Nanobody edits against the archaeal kinase binding protein CGI-121

Target, CGI-121: MIILFLKCRKPINKEIVERYKKIQVIDSRNLLCEEHLRYAIEQAKKAFERNQNISKDFFIEVVVRASAQNQIKKAFEIFGLRNSYEVAVFGEEIPKELIKEHGCEEMKITPDEERLRRVKKVFNVTDKEIATRKLSEKEALLGIIRERMALAFAE

Starting nanobody (VHH): EVQLVESGGGLVQPGGSLRLSCAASGRTDSMDALGWFRQAPGKGRELVASIYIYFAGTYYPDSVEGRFTISRDNAKRMVYLQMNSLRAEDTAVYYCAALKYNRGGVEVYYWGQGTQVTVSS

Predicted structure:
């Protein structure tokens, strides 16, 4: 599985999915870190193995899992492309034409203060919840998000 | 090809209830979900309920959750929207829709003709 994080000069929109059948592209602004996405990929694989997937498409299932939602529409409200300058790409190939056309450069997801604030709001995580953990803010938030992912599909 | 025909719209008082029906025919098995959109005067269409065809689950936005319920009767090929505790802001044309999910999100493939719901005292 190839994973690539990009910062682009030109925005990317959801219409590109018709051109690239072997990858998924998401808006990465609400993604906490690379491990957040890797865990979602792992959870999507397990869901397919256990017949607990809610989508026929593996890439859609990853987006659902990453969102800690159990509804595809809500997942794409969080991670769907919408005039996006910061994106994550995962799948079977590197989209060289996309990268060139949009003036993209590889980046790392850095959990700076703005990203942490944004991710906390999106996942409804309070500073009180974070403070109860003896971990860095990023590590505490990652653990809470992973728990929310599991709880979204607990029945 | 999918064909959708709505019925059940009308005039109702605030706090009242109304049930919309959608007769869904053709290749609905090629879709991922069936749902209801509404369009208030001067507004865009908004999804107010959907039900997955192949998996358990329903979707409602916060504005209608707890008041609206979507259901299906597969034997009759019908989709219903039960609307309770209606408010003036629920006044809209309601459309039955057939949806697919793709790697870009939700896409509406087929629309019904719409049925008017008016909530007025």
């Amino acid at each position: 599985m190839i994973i690539l994080f990009l910062k682009c000069r030109k925005p990317i929109n959801k219409e590109i999915v018709e051109r690239y059948k072997k990858i998924q592209v998401i808006d990465s602004r609400n993604l906490l870190c690379e491990e957040h996405l890797r865990y979602a990929i792992e959870q999507a694989k397990k869901a397919f193995e256990r017949n607990q997937n809610i989508s026929k498409d593996f890439f859609i299932e990853v987006v659902v899992r990453a969102s800690a939602q159990n509804q595809i529409k809500k997942a794409f409200e969080i991670f769907g492309l919408r005039n996006s300058y910061e994106v994550a790409v995962f799948g079977e190939e590197i989209p060289k034409e996309l990268i060139k056309e949009h003036g993209c450069e590889e980046m790392k997801i850095t959990p700076d203060e703005e990203r942490l604030r944004r991710v906390k709001k999106v996942f409804n995580v309070t500073d009180k919840e974070i403070a109860t953990r003896k971990l860095s803010e990023k590590e505490a938030l990652l653990g809470i998000i992973r728990e929310r992912m599991a709880l979204a599909f607990a029945e | 090809e999918v064909q959708l025909v709505e019925s059940g719209g009308g005039l109702v008082q605030p706090g009242g209830s109304l049930r919309l029906s959608c007769a869904a025919s053709g290749r609905t098995d090629s879709m991922d979900a069936l749902g209801w959109f509404r369009q208030a005067p001067g507004k865009g269409r908004e999804l107010v309920a959907s039900i997955y065809i192949y998996f358990a689950g329903t979707y409602y936005p916060d504005s209608v959750e707890g008041r609206f319920t979507i259901s299906r009767d597969n034997a009759k090929r019908m989709v219903y929207l039960q609307m309770n505790s209606l408010r003036a802001e629920d006044t809209a044309v309601y459309y039955c829709a057939a949806l697919k999910y793709n790697r870009g999100g939700v896409e509406v493939y087929y629309w019904g003709q719409g049925t008017q719901v008016t909530v007025s005292s």

The site spans three stretches of the target. Around target Ile72 and Lys73 sit binder Leu47 from the framework, Tyr52, Thr58 and Tyr59 from CDR2, and Tyr101 and Val106 from CDR3. The target loop carrying Ile54 and Lys56 meets binder Phe55 and Asp32, while the target stretch from Val17 to Gln24 receives binder Arg103. Numbering is sequential along each chain and follows no antibody scheme.

All structures and outcomes here are computed predictions, and none comes from an experiment. Each mutant is made from and compared with the baseline, the best design up to that point.

1. In CDR3, arginine 103 goes to histidine and valine 106 to tyrosine. Arg103 hydrogen-bonds to the target backbone at Val17, Tyr20 and Ile23, and Val106 rests against target Lys73. Swap in this pair and the binder is predicted to bind much like the baseline, which stays. The pose changes, however, with His103 against target Phe153 and Glu155, and Tyr106 against target Lys56. The tie therefore says little about how either residue suits the original site.

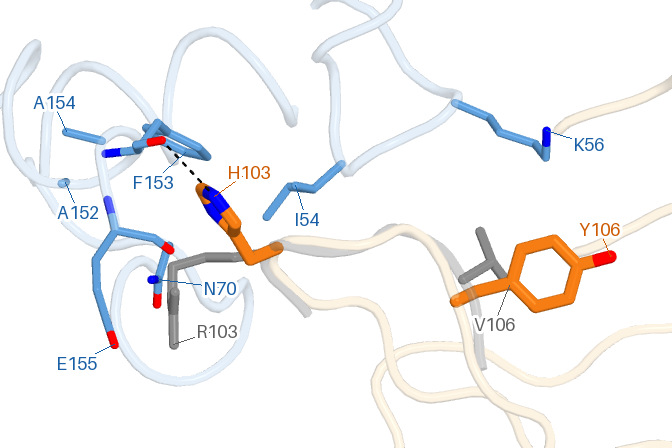
Arginine 103 to histidine and valine 106 to tyrosine near target Lys56, Phe153 and Glu155, with the old binder laid onto the new pose, old side chains gray, new ones orange and target residues blue. The close-ups each come from a single predicted structure, whose polar contacts are dashed; the description keeps to bonds found in a majority of the models.

2. Valine 106, the CDR3 contact with target Lys73, goes to proline. The modelled complex holds together about as tightly as the baseline, and valine stays. Pro106 keeps the Lys73 contact and also reaches target Phe76, suggesting that either compact nonpolar residue can serve here.

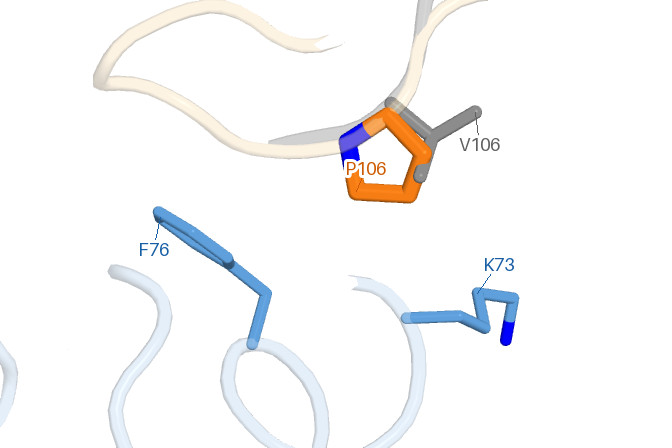
Valine 106 to proline, beside target Lys73 and Phe76.

3. In CDR2, phenylalanine 55 goes to arginine and tyrosine 59 to glutamate. Phe55 lies against target Ile54 and Lys56, and Tyr59 against target Gln71, Lys73 and Lys74. The predicted outcome is an improvement, and both edits enter the baseline. Arg55 keeps the Ile54 contact and hydrogen-bonds to the backbone of target Asn53. Glu59 still touches Gln71 and bonds to the target backbone at Ile72 and Lys73. Binder Asp62 gains a salt bridge to target Lys74, while binder Thr58 loses its backbone bond to target Gln71. A carboxylate plausibly suits the exposed amides where this target helix begins, but this mutant cannot separate the two edits.

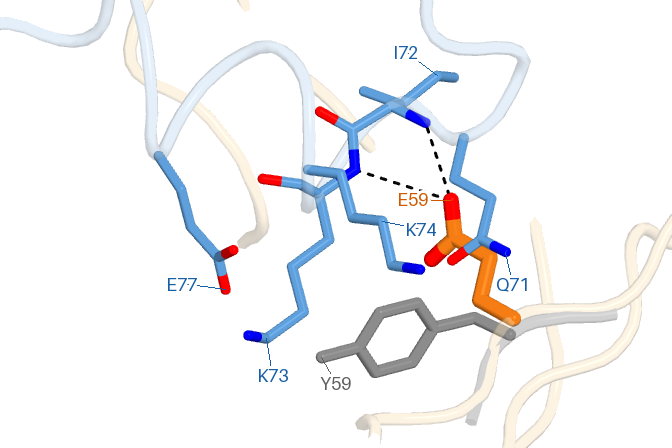
Tyrosine 59 to glutamate, with target Gln71, Ile72, Lys73 and Lys74.

4. Arginine 103 goes to leucine and glycine 105 to valine, both in CDR3. Besides its hydrogen bonds, Arg103 lies along target Val17, Lys21, Gln24 and Phe59, whereas Gly105 only grazes target Phe76. This mutant is expected to bind less avidly than the baseline and is dropped. The binder shifts pose, leaving Leu103 in faint contact with target Ile54 and Asn70, and Val105 without a consistent partner. Lost hydrogen bonds, added bulk at 105 or both could be responsible.

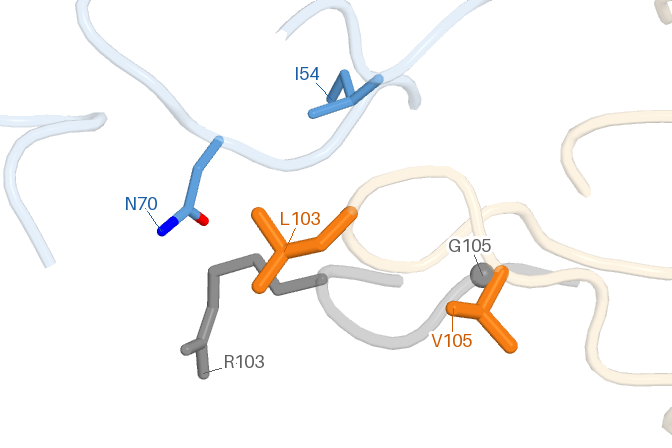
Arginine 103 to leucine and glycine 105 to valine, with target Ile54 and Asn70 and the old binder laid onto the new pose.

5. Tyrosine 101, a CDR3 residue leaning on target Ile72, goes to phenylalanine. Make this swap and the nanobody ends up a stronger predicted binder, so Phe101 joins the baseline. The ring still meets Ile72, and binder Arg55 gains a hydrogen bond to target Asn51. Removing the hydroxyl may suit a nonpolar neighbor, though the unchanged local contact does not establish why.

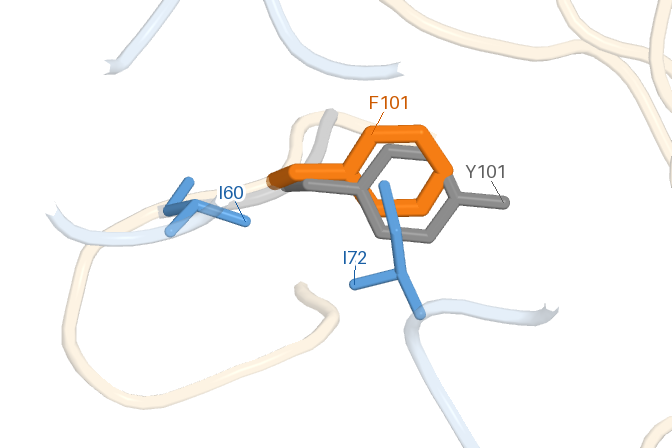
Tyrosine 101 to phenylalanine, beside target Ile60 and Ile72.

6. Tyrosine 52 in CDR2 goes to aspartate. The tyrosine both presses against target Ile72 and hydrogen-bonds to its backbone. The modelled complex is far less tight than the baseline, and Tyr52 stays. Asp52 merely brushes target Ile54. Binder Glu59 loses its bonds to the target backbone and sits against target Lys74, near the like charge of target Glu77. The salt bridge from binder Asp62 also goes, although binder Thr58 regains its bond to target Gln71. Aspartate is probably too short and polar to do either of the tyrosine's jobs.

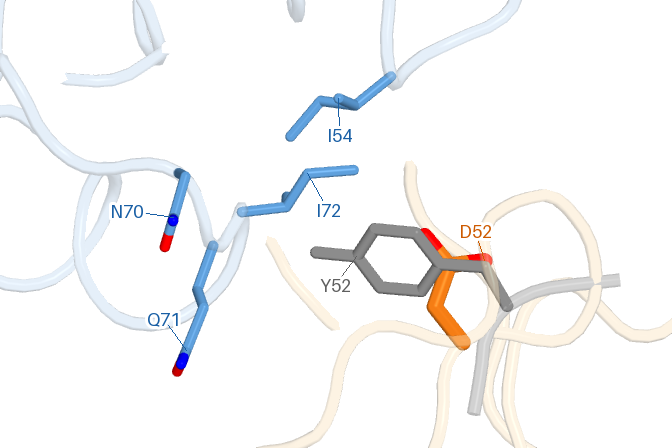
Tyrosine 52 to aspartate, with target Ile54, Gln71 and Ile72.

7. Arginine 103, bonded to the target backbone at Val17, Tyr20 and Ile23, goes to glutamate. The computed outcome is a large loss of engagement, and the baseline stands. The mutant cannot be placed reliably on the target. Arginine likely donates its hydrogen bonds to backbone carbonyls, which a negatively charged acceptor cannot do.

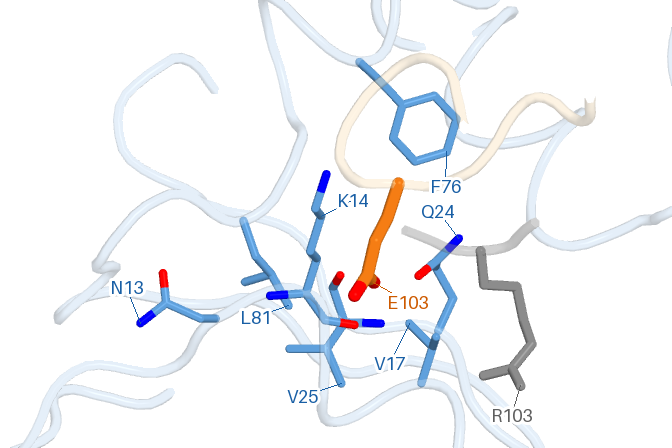
Arginine 103 to glutamate, laid onto the earlier pose near target Lys14, Val17 and Gln24.

8. Asparagine 102 in CDR3, only lightly in touch with target Ile60 and Phe76, goes to serine. The mutant is expected to bind about as well as the baseline and is not kept. Ser102 makes the same marginal contacts, so neither side chain appears to contribute much.

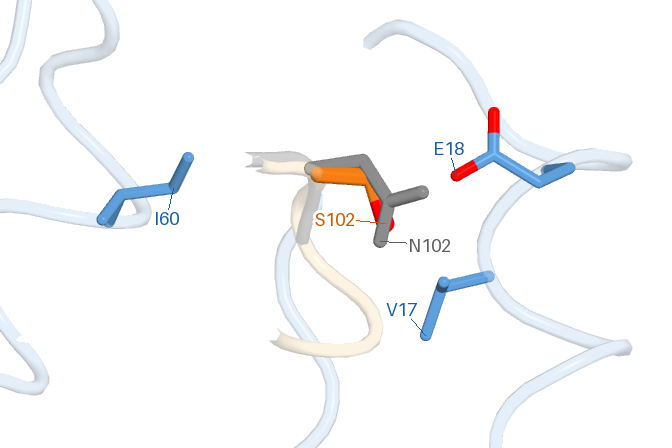
Asparagine 102 to serine, with target Val17, Glu18 and Ile60.

9. Arginine 103, which reaches the target backbone beside Val17, Lys21 and Gln24, goes to tryptophan. With this swap the nanobody ends up a much weaker predicted binder, and arginine stays. No dependable pose emerges. Bulk is apparently no substitute, as a rigid indole cannot reproduce the spread of hydrogen-bond donors at the end of arginine's flexible chain.

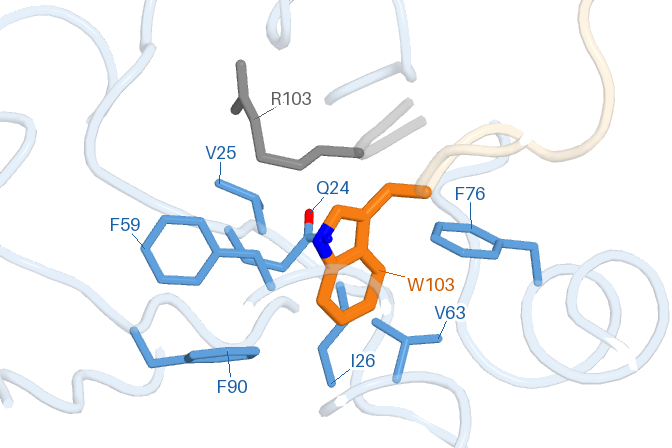
Arginine 103 to tryptophan, laid onto the earlier pose near target Gln24, Phe59 and Phe76.

10. Glutamate 59 in CDR2 goes to histidine. The glutamate touches target Gln71 and bonds to the target backbone at Ile72 and Lys73. The complex is predicted to be far less tight than the baseline, and the edit is dropped. His59 contacts and hydrogen-bonds to Gln71, but the backbone bonds vanish, along with the salt bridge from binder Asp62 to target Lys74. A bond to Gln71 seems a poor exchange for a carboxylate at the start of the helix.

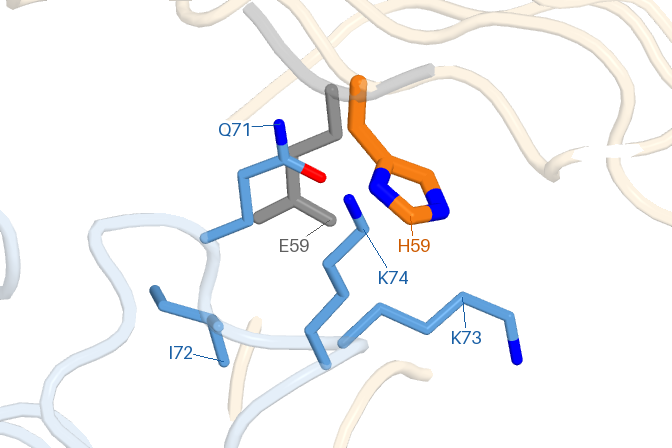
Glutamate 59 to histidine, with target Gln71 through Lys74.

11. Glutamate 59, with those same contacts, goes to methionine. The predicted effect on engagement is a large loss, so Glu59 remains. Met59 lies against target Gln71 and Lys73 without bonding to the backbone, and binder Arg55 loses a hydrogen bond to target Asn51. Methionine has similar reach, which suggests that glutamate's charged tip is what matters.

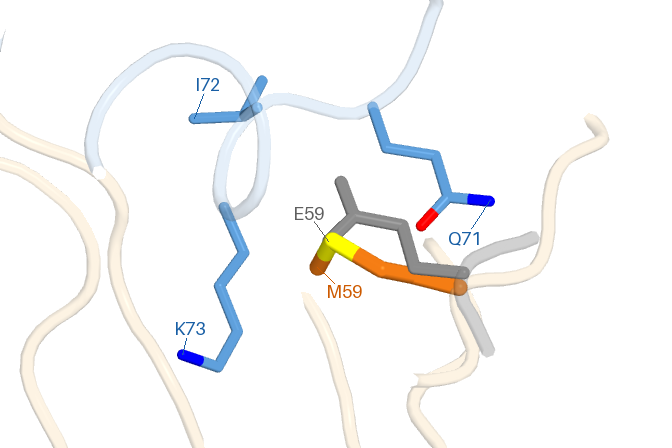
Glutamate 59 to methionine, beside target Gln71, Ile72 and Lys73.

12. Arginine 55 in CDR2 goes back to phenylalanine. The arginine hydrogen-bonds to target Asn51 and Asn53 and rests on target Asn53 and Ile54. This mutant is expected to bind more avidly and becomes the baseline. Phe55 covers the target loop from Asn53 through Lys56, and that broad contact apparently outweighs the hydrogen bonds. This points to Glu59 as the source of the gain in mutant 3, although Phe101 has been added since.

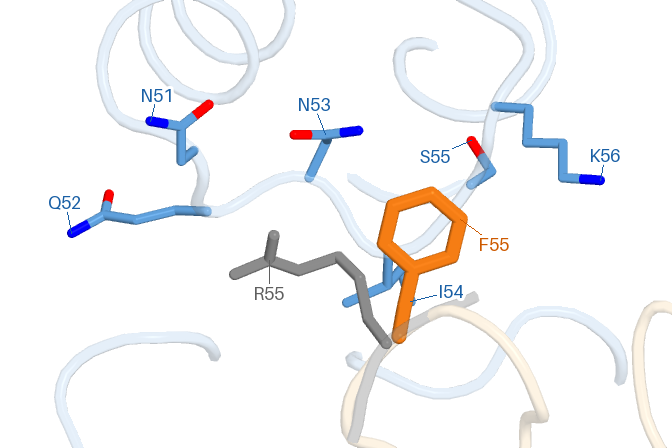
Arginine 55 to phenylalanine, along target Asn51 through Lys56.

13. In CDR3, glycine 105 goes to serine and valine 106 to alanine. Gly105 skims target Phe76, and Val106 sits against target Lys73. Swap in both and the binder is predicted to be much weaker, so neither is kept. Its placement is too uncertain to assign contacts. Serine may disturb the loop and alanine may give up useful packing, but their effects cannot be separated.

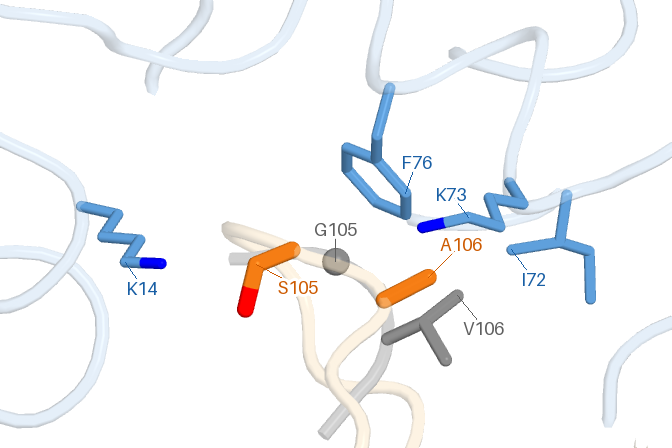
Glycine 105 to serine and valine 106 to alanine, with target Lys14, Lys73 and Phe76.

14. Alanine 56 in CDR2, at the edge of contact with target Ile54, goes to proline. The modelled complex is about as tight as the baseline, which is unchanged. Pro56 is equally peripheral, and the loop seems to tolerate its rigidity without benefit.

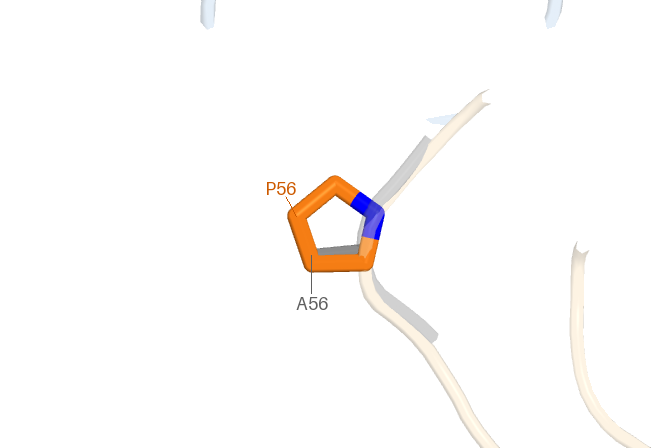
Alanine 56 to proline, with no target residue close enough to be drawn.

15. Phenylalanine 55, spread across target Asn53 through Lys56, goes to tryptophan. The computed outcome is a large loss, and Phe55 stays. Trp55 retains only target Ile54. The larger ring probably cannot settle along this loop, so fit appears to matter beyond aromatic character.

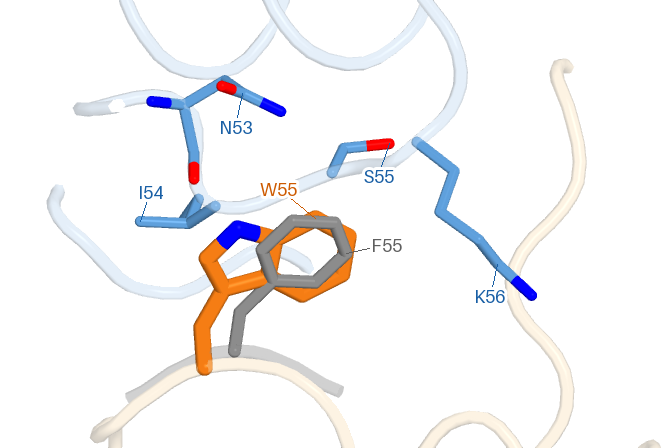
Phenylalanine 55 to tryptophan, beside target Asn53 through Lys56.

16. Arginine 103 goes to glycine. The arginine bonds to the target backbone at Val17, Tyr20 and Ile23 and also touches target Asp57 and Phe59. The mutant is expected to bind far less avidly than the baseline and is discarded. It has no well-defined position on the target. Since glycine adds neither bulk nor charge, losing arginine's interactions may be enough to undo this pose, though extra loop flexibility could contribute.

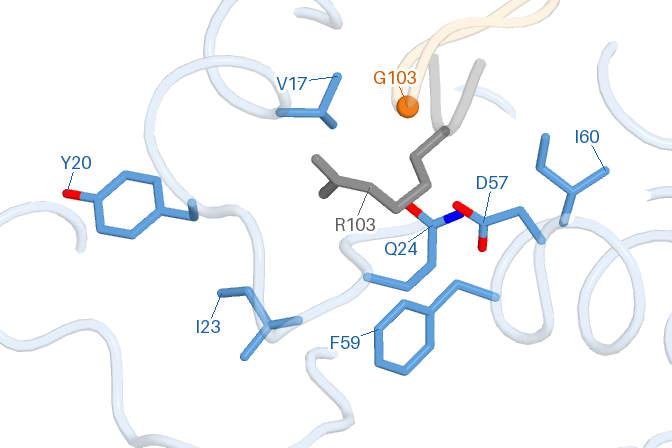
Arginine 103 to glycine, laid onto the earlier pose near target Val17, Tyr20, Ile23 and Phe59.

17. Aspartate 32 in CDR1 goes to asparagine, and glutamate 59 in CDR2 to glutamine. Asp32 forms a salt bridge with target Lys56, while Glu59 now touches target Gln71 and Lys73 and bonds to the latter's backbone. Swap in the two amides and the nanobody ends up a weaker predicted binder, so both acids stay. Asn32 has no lasting contact. Gln59 meets target Ile54, Gln71 and Ile72 and bonds to the Ile72 backbone, while binder Tyr52 trades target Ile54 and Ile72 for Ser55 and Lys56. Either missing charge, or the accompanying rearrangement, could explain the loss.

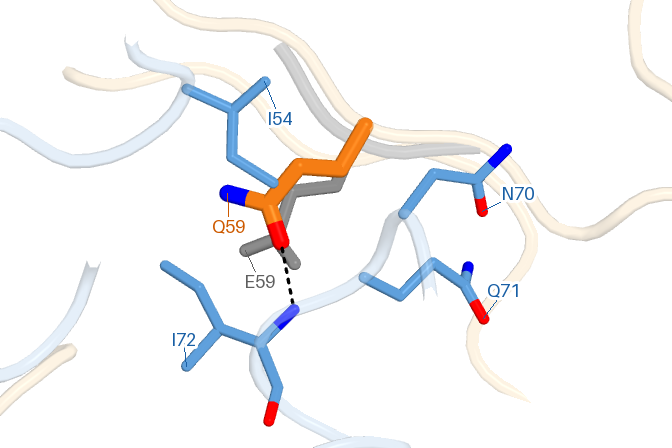
Glutamate 59 to glutamine, with target Ile54, Gln71 and Ile72 and the old binder laid onto the new pose.

18. Glycine 105 in CDR3, in glancing contact with target Phe76, goes to leucine. The complex is predicted to be far less tight than the baseline, and glycine stays. There is no trustworthy pose, so contacts cannot explain the result. The loop may need glycine's backbone freedom or lack room for a side chain, consistent with the losses in the mutants carrying Val105 and Ser105.

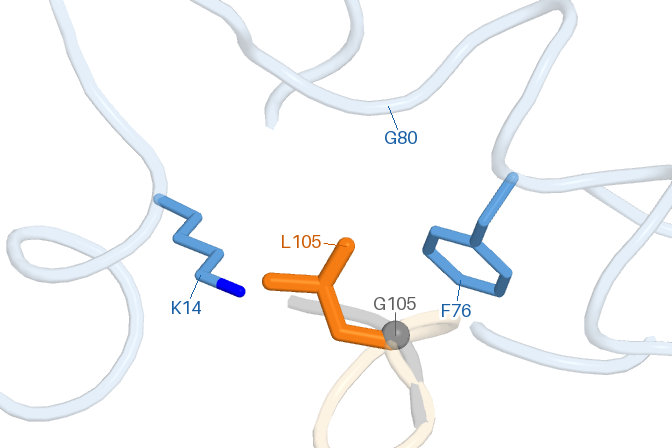
Glycine 105 to leucine, laid onto the earlier pose near target Lys14, Phe76 and Gly80.

The best design is mutant 12, whose net edits are tyrosine 59 to glutamate and tyrosine 101 to phenylalanine. It is predicted to bind far better than the starting nanobody, and its interface is modelled with confidence.

Final nanobody: EVQLVESGGGLVQPGGSLRLSCAASGRTDSMDALGWFRQAPGKGRELVASIYIYFAGTEYPDSVEGRFTISRDNAKRMVYLQMNSLRAEDTAVYYCAALKFNRGGVEVYYWGQGTQVTVSS

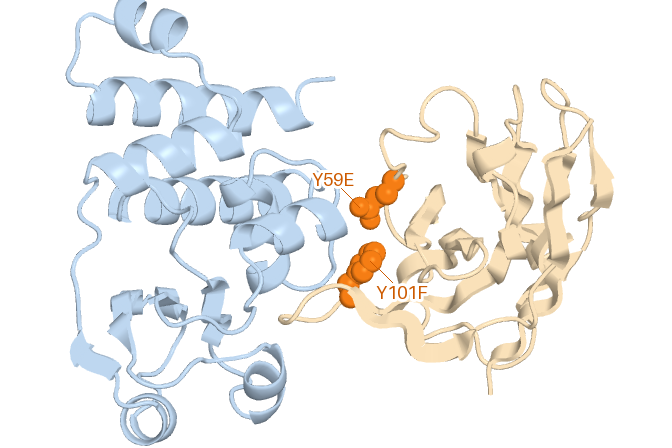
The whole final complex, target pale blue and binder pale orange, with the changed side chains Glu59 and Phe101 as orange spheres.

The predictions favor a binder that hydrogen-bonds to this target's exposed backbone. That means arginine at binder position 103 for target Val17, Tyr20 and Ile23, tyrosine at 52 for target Ile72, and glutamate at 59 for the start of the target helix around Lys73. They also favor phenylalanine at binder position 55, along the target's Asn53 to Lys56 loop, and at 101, against target Ile72. Binder Gly105 is preferred despite its scant contact. Binder Asp32, paired with target Lys56, is reasonable to keep, though it is never edited alone.

On the binder, the predictions argue against aspartate at 52, tryptophan or arginine at 55, uncharged residues at 59 and added bulk at 105. Replacing Arg103 loses the original pose in every case, and the only such mutant to match its baseline carries a second edit and docks differently. Serine at 102 and proline at 56 or 106 appear tolerated, but bring no predicted gain.